The target was a pyruvate kinase C-terminal domain-containing protein.

Target sequence: MGVERTTLYFDEPGQQHTDETLRAARRRAEELGIRDIVVASTRGETGVKAVEVFDGYNVVVVTHATGFREPGAQELSEEVAERIRGGGGKVLTATHVFAGAARAIRRKFETATPVEVIAQTLRLFGQGTKVCVEIVAMAADAGLIPVDRDVIAIAGTGRGADTALVIKPAHASRLFEMAVREIIAKPRG

Starting minibinder sequence: MPGMSPGDRREAEGLIRRLWEKGRDTQDQDIADAAHYIAHDLKHAAADADARRLIRIDADDLALMDEYARPLVREVRRLVRRLA

Modelled complex:
């Protein structure tokens, strides 16, 4: 016999859904006893909100890899990073598992890579879903979350959040051991 | 191949700024990288009076950006077609 679960669907993606997404994720974390939260945040606004909403949780805030616009440049300011850490969160800045070298290969050799196919497949469920899977693998590889229990991943399309998933984590080298267990919230598409 | 007119140059500069803003906002690093490379290729085309055979913008990057920022991609495609 199956179990019915409610999913929050948004008609449009976007940052206007941030507070509702965070609250739905917090409620589900309490219901499931989940204490590990991985959240994407480019300029840090969502990260600051997440550490407040998830006070007392293990909150990992994942940024862009450094060097997006110019060598060494980072969209998350040190001031905002300090606010996240001051609220008890952790900031993770590293190569994104579906980008990095795969992007370099495509740019230099004008060829698709298998990693890009994975990323595009996940985008069938929305950009936030692809980002959620990616940042969980990043956090696991950084040693910032355990892989033997479920986590909640939170991400969005632009700034903010519109997607929250319950995920069984995995390291990037074991990506297909990961499971998306529940969809808490996502844009309808 | 003709160079970019002053009007087309101003349009390209505006599109470049908007591409960078969209790239900063998206949490999807692949889309951020796509925005960066489109903006880079437009910037090179806009910056030099030297003849260029074609503006070469990666169609897959445009498609990926289309999922994220369709109105902006439409404007980029129109400019690129006009300059081809």
């Amino acid at each position: 016999m199956g179990v019915e679960r409610t999913t929050l669907y948004f008609d449009e993606p976007g940052q206007q859904h941030t507070d509702e997404t965070l609250r739905a994720a917090r409620r589900r974390a309490e219901e499931l006893g989940i204490r590990d939260i991985v959240v994407a945040s480019t300029r840090g606004e969502t990260g600051v909100k997440a550490v407040e909403v998830f006070d007392g949780y293990n909150v990992v805030v994942v940024t862009h890899a450094t060097g997006f616009r110019e060598p060494g440049a980072q969209e998350l300011s040190e001031e905002v990073a300090e606010r996240i850490r001051g609220g008890g969160g952790k900031v993770l800045t590293a190569t994104h598992v579906f980008a990095g070298a795969a992007r370099a290969i495509r740019r230099k050799f004008e060829t698709a890579t298998p990693v890009e196919v994975i990323a595009q497949t996940l985008r069938l469920f929305g950009q936030g879903t692809k980002v959620c899977v990616e940042i969980v693998a990043m956090a696991a590889d950084a040693g910032l979350i355990p892989v033997d229990r479920d986590v909640i991943a939170i991400a969005g399309t632009g700034r903010g959040a519109d997607t929250a998933l319950v995920i069984k984590p995995a390291h990037a080298s074991r990506l297909f051991e990961m499971a998306v267990r529940e969809i808490i919230a996502k844009p309808r598409g | 191949m003709p160079g970019m007119s002053p009007g087309d140059r101003r349009e390209a500069e505006g599109l470049i700024r908007r591409l960078w803003e969209k790239g900063r906002d998206t949490q999807d690093q692949d889309i951020a990288d796509a925005a960066h490379y489109i903006a880079h290729d437009l910037k090179h085309a806009a910056a030099d009076a030297d003849a260029r055979r074609l503006i070469r913008i990666d169609a897959d990057d445009l498609a990926l950006m289309d999922e994220y920022a369709r109105p902006l991609v439409r404007e980029v495609r129109r400019l690129v077609r006009r300059l081809a």

All structures and binding effects here were computed rather than measured, and they may be mistaken.

## Variant 1

Once A34Q + E67R was introduced, the binder was predicted to bind far more loosely, with no reliable pose. Ala34 in helix 2 had grazed the target's Arg103, and Glu67 in helix 4 had hydrogen-bonded to its Gln120. A new arginine may have been unwelcome on this arginine-rich surface.

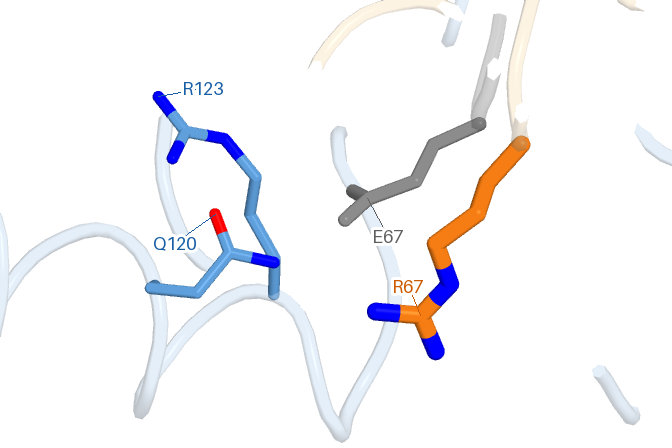
E67R overlaid on the earlier pose near Gln120 and Arg123, with the old side chain gray, the new one orange and target residues blue. Each close-up shows one of several predicted models, with close polar atoms joined by dashes; the text follows the consensus of the predictions, so the two can differ.

## Variant 2

R24G + D25G + T26I was a heavy predicted loser, leaving no dependable pose. At the end of helix 1, Arg24 had packed against the target's Arg43 and Glu75, and Asp25 had salt-bridged to Arg43. Thr26 had hydrogen-bonded to the target's His64 and Thr157. The glycines probably loosened this turn, while isoleucine lacked threonine's hydroxyl.

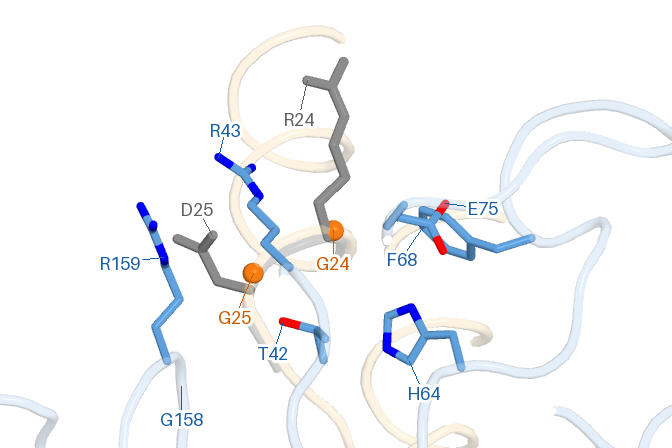
R24G + D25G overlaid on the earlier pose near the target's Thr42, Arg43, Glu75 and Arg159.

## Variant 3

For D33N + A34K + Y68W, predicted binding went sharply downward, and the binder could not be placed with confidence. Asp33 and Ala34 had lain by the target's Arg103, so losing an acid and adding a base plausibly caused repulsion. Tryptophan may also have crowded the target's Thr157 and Gly158, where Tyr68 had rested.

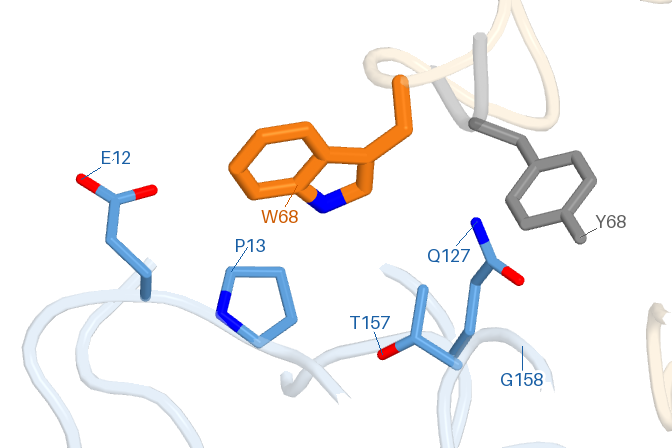
Y68W overlaid on the earlier pose near the target's Pro13, Thr157 and Gly158.

## Variant 4

With Q27E + Q29F + E67T, the modelled interaction was undermined, and the pose shifted. The loop residue Gln27 had nestled against the target's Ala40, Val131 and Ala155, hydrogen-bonding to the backbones of Gly156, Gly158 and Gly160. Glu27 left that pocket and paired with the target's Arg159, perhaps because a carboxylate cannot donate hydrogen bonds as an amide does. Phe29 packed against the target's Phe68 but lost the bond to Ala65, and Thr67 lost the bond to Gln120.

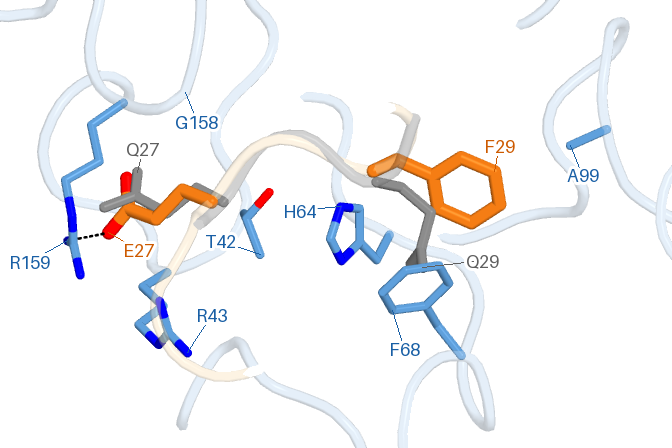
Q27E + Q29F near the target's Thr42, His64, Phe68 and Arg159, with the old binder overlaid on the new pose.

## Variant 5

Once H40E + V73A was in place, the binder was predicted to bind more tightly, and this became the parent sequence. His40 in helix 2 had only brushed the target's Arg107, and neither new residue made a lasting contact. Extra negative charge may have suited the basic surface, but direct contacts did not explain the gain.

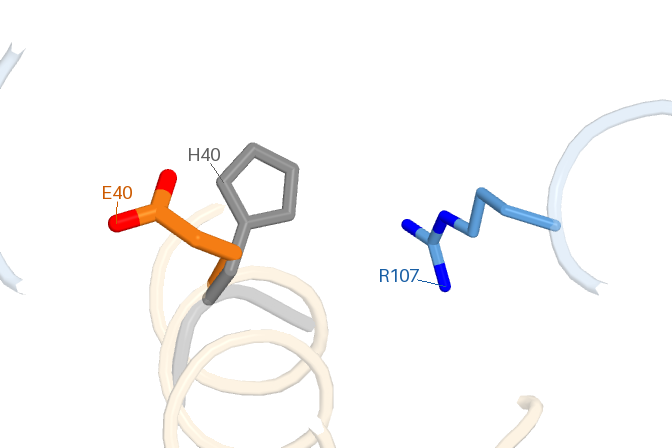
H40E near the target's Arg107.

## Variant 6

K43R + L54K counted as a large predicted loss. Neither position had steadily touched the target, and afterward Arg43 merely skimmed the target's Pro13 and Gln16. Farther away, the binder's Gln27 lost its hold on the target's Ala155 and Gly156. That may have mattered, though its link to these changes was unclear.

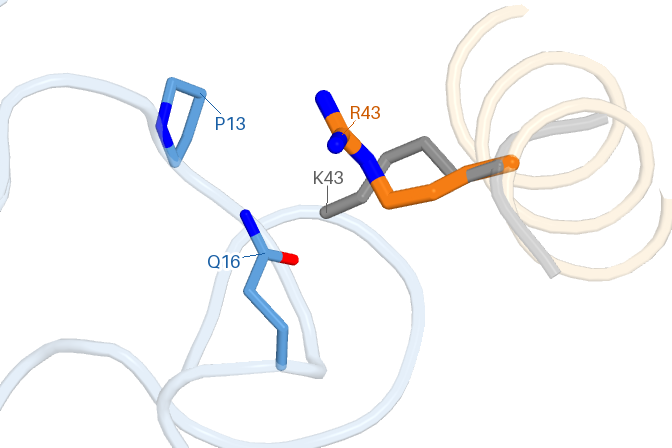
K43R near the target's Pro13 and Gln16, with the old binder overlaid on the new pose.

## Variant 7

For A32Q + E67F + Y68I, the computed direction of binding was steeply downward, with no trustworthy pose. Ala32 had packed against the target's Phe68, where glutamine may not have fitted. Phenylalanine could not reproduce Glu67's side-chain bond to the target's Gln120, and isoleucine lacked the flat ring that Tyr68 had laid against Gln127, Thr157 and Gly158.

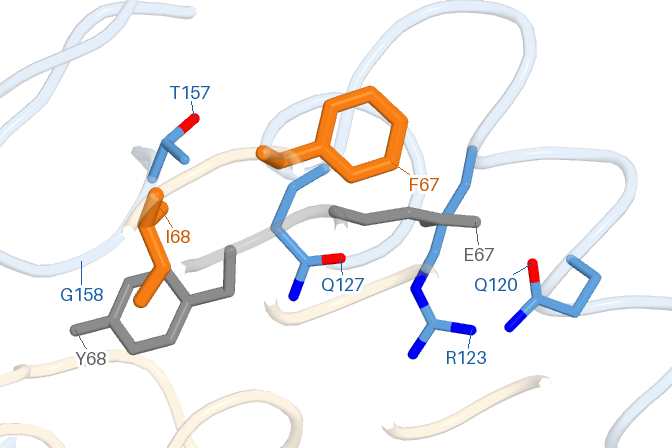
E67F + Y68I near the target's Gln120, Gln127, Thr157 and Gly158.

## Variant 8

Q27I + D28W severely undermined the predicted interaction, and no convincing pose emerged. Isoleucine had no amide for the target's glycine loop, and tryptophan gave up Asp28's salt bridges to the target's Arg123 and Lys130. Hydrophobic bulk seemed a poor substitute for these polar contacts.

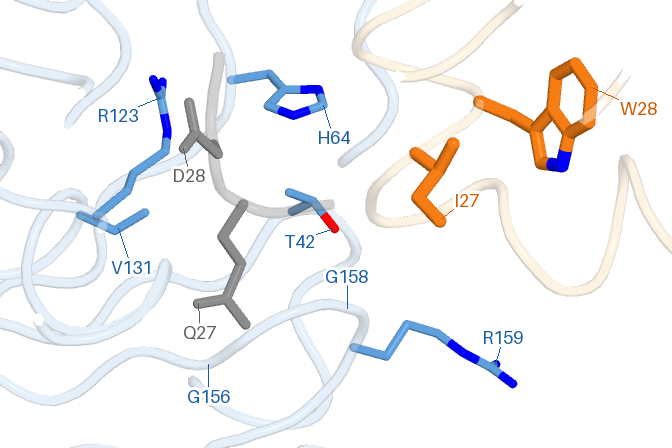
Q27I + D28W overlaid on the earlier pose near the target's Arg123, Val131, Gly156 and Gly158.

## Variant 9

With D25L + Q27E + D28E installed, the binder was expected to bind much more loosely, and its placement was uncertain. Leucine removed Asp25's salt bridges to the target's Arg43 and Arg159, and position 27 again lost its amide. Glu28 kept the charge, but its extra length may have misaligned it with the target's Arg123 and Lys130.

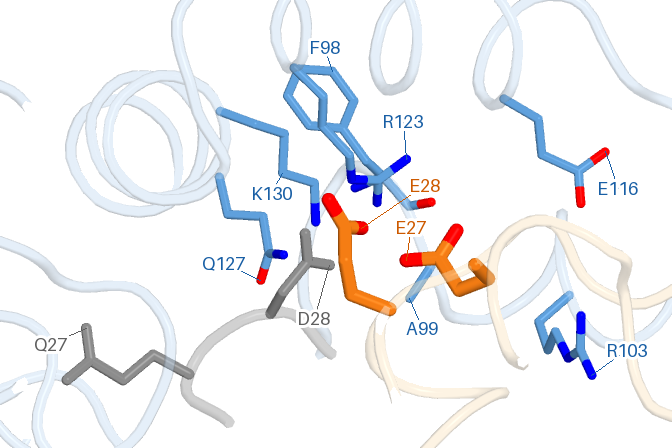
Q27E + D28E overlaid on the earlier pose near the target's Arg123, Gln127 and Lys130.

## Variant 10

W20Y + Q27N + Q29R came out a heavy loser for predicted binding, without a credible pose. Trp20 in helix 1 had packed against the target's Arg69, and tyrosine offered less surface. Asn27 kept an amide but perhaps could not reach the glycine loop. Arginine may have been too long for Gln29's niche among the target's His64, His96 and Ala99.

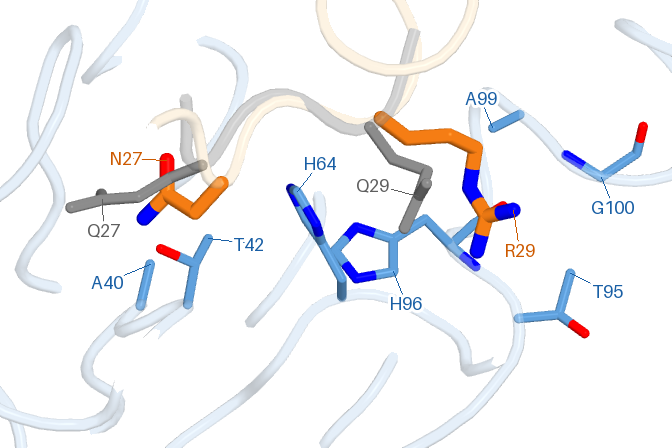
Q27N + Q29R overlaid on the earlier pose near the target's Ala40, Thr42, His64 and His96.

## Variant 11

For A47V + L54K + D60H, predicted binding moved upward, and the variant became the parent sequence. Val47 stayed clear of the target. In helix 3, Lys54 packed against the target's Arg107, while His60 gave up Asp60's salt bridge to Arg106. The binder's Arg53 gained one with the target's Glu110, so helix 3 may have settled more favorably. L54K had also been in variant 6, so its effect apparently depended on the accompanying changes.

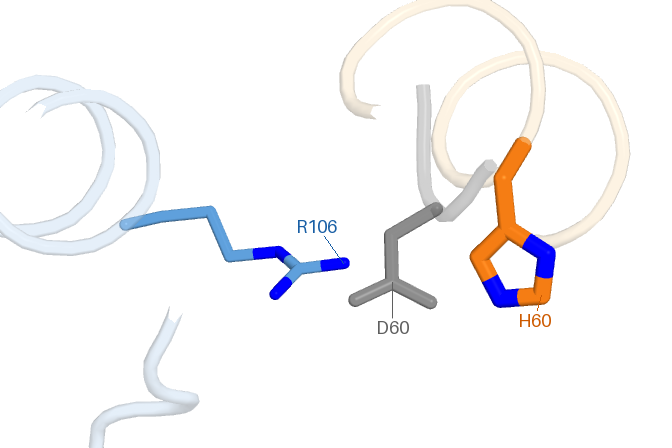
D60H near the target's Arg106.

## Variant 12

R24L + Q29H + R53K weakened the modelled interaction. Leu24 avoided the like charge of the target's Arg43 and packed against Phe68 and Glu75, while His29 kept the bond to the target's Ala65. However, Lys53 lost the salt bridge to the target's Glu110, and the binder's Asp25 and Thr26 lost backbone bonds to Arg159 and Thr42. These losses probably outweighed the new packing.

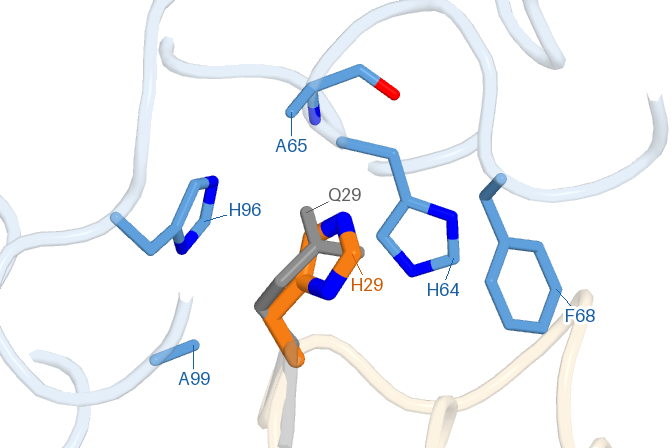
Q29H near the target's His64, Ala65, Phe68 and His96.

## Variant 13

Once I38M + K43R + H44D was added, predicted binding tightened, making this the parent sequence. None of these helix 2 positions steadily touched the target before or after, so contacts left the gain unexplained. Asp44 may have improved the overall charge match. K43R, also in variant 6, was evidently tolerated here.

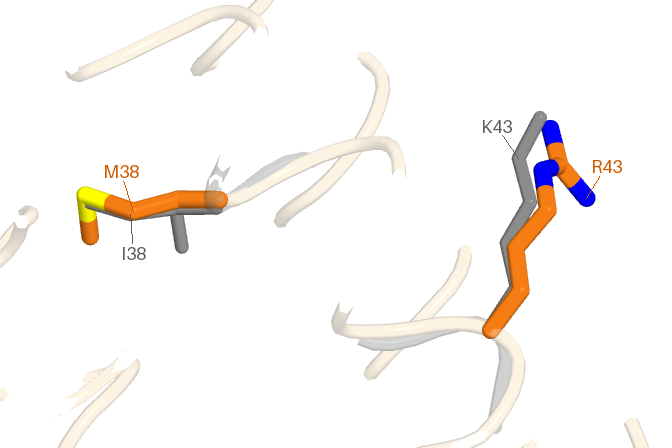
I38M + K43R, with no target residue close enough to draw.

## Variant 14

D30G + R53E rated as a predicted loser. Gly30 in helix 2 kept only a backbone bond to the target's Arg103, where Asp30 had formed a salt bridge. Glu53 lost Arg53's bond to the target's Arg107 backbone and its pairing with Glu110, which a glutamate would be expected to repel. Either lost charge pair could have been responsible.

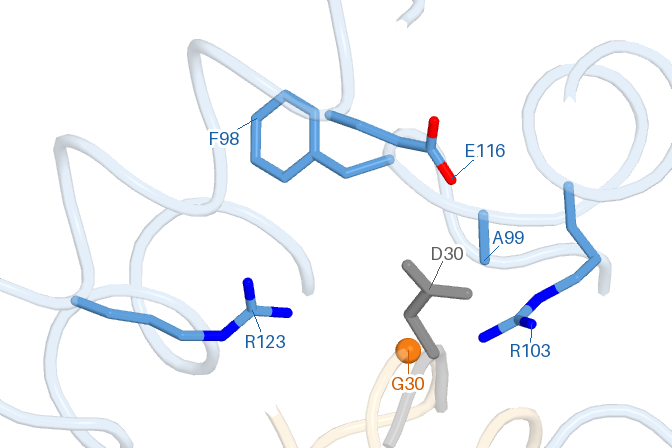
D30G near the target's Arg103, Glu116 and Arg123.

## Variant 15

For M38I + H60D, predicted binding showed no real movement, and the parent sequence was kept. Neither restored residue made a steady contact, and His60 had only grazed the target's Arg106. This suggested that the gains in variants 11 and 13 had owed more to their other changes.

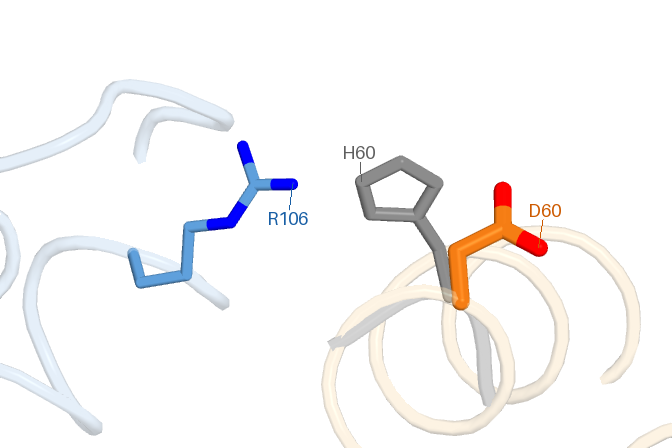
H60D near the target's Arg106.

## What the predictions favored

The best design was variant 13, carrying I38M + H40E + K43R + H44D + A47V + L54K + D60H + V73A. Its modelled interface was confident, and it was predicted to bind far better than the start.

Final sequence: MPGMSPGDRREAEGLIRRLWEKGRDTQDQDIADAAHYMAEDLRDAAVDADARRKIRIDAHDLALMDEYARPLAREVRRLVRRLA

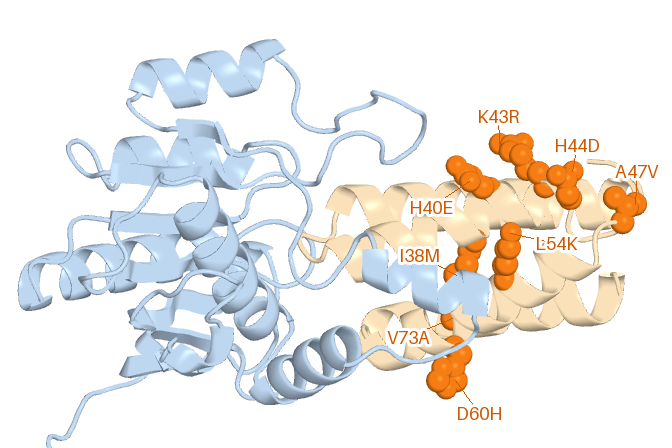
The final complex, with the target pale blue, the binder pale orange and the side chains that differ from the start as orange spheres.

The predictions favored preserving binder positions 24 to 30, although changes always came in groups, so individual roles were inferred. Position 27 suited glutamine, with the reach and neutral amide to bond to the target's glycine loop. Asp25 and Thr26 supplied backbone bonds to the target's Arg159, Thr42 and His64, and Gln29 fitted beside its His64 and His96.

Acids at binder positions 28, 30, 41, 58 and 61 matched the target's Arg103, Arg106, Arg107, Arg123 and Lys130, while arginines at 53 and 56 met its Glu110. Aromatic side chains at 20, 36, 37 and 68 provided the surrounding packing.

The gains came from changes at or beyond the edge of the interface. The predictions argued against replacing Gln27 or Arg53, putting glycine or hydrophobic bulk in the central turn, stripping acids from the central salt bridges, and remodelling positions 34, 67 and 68.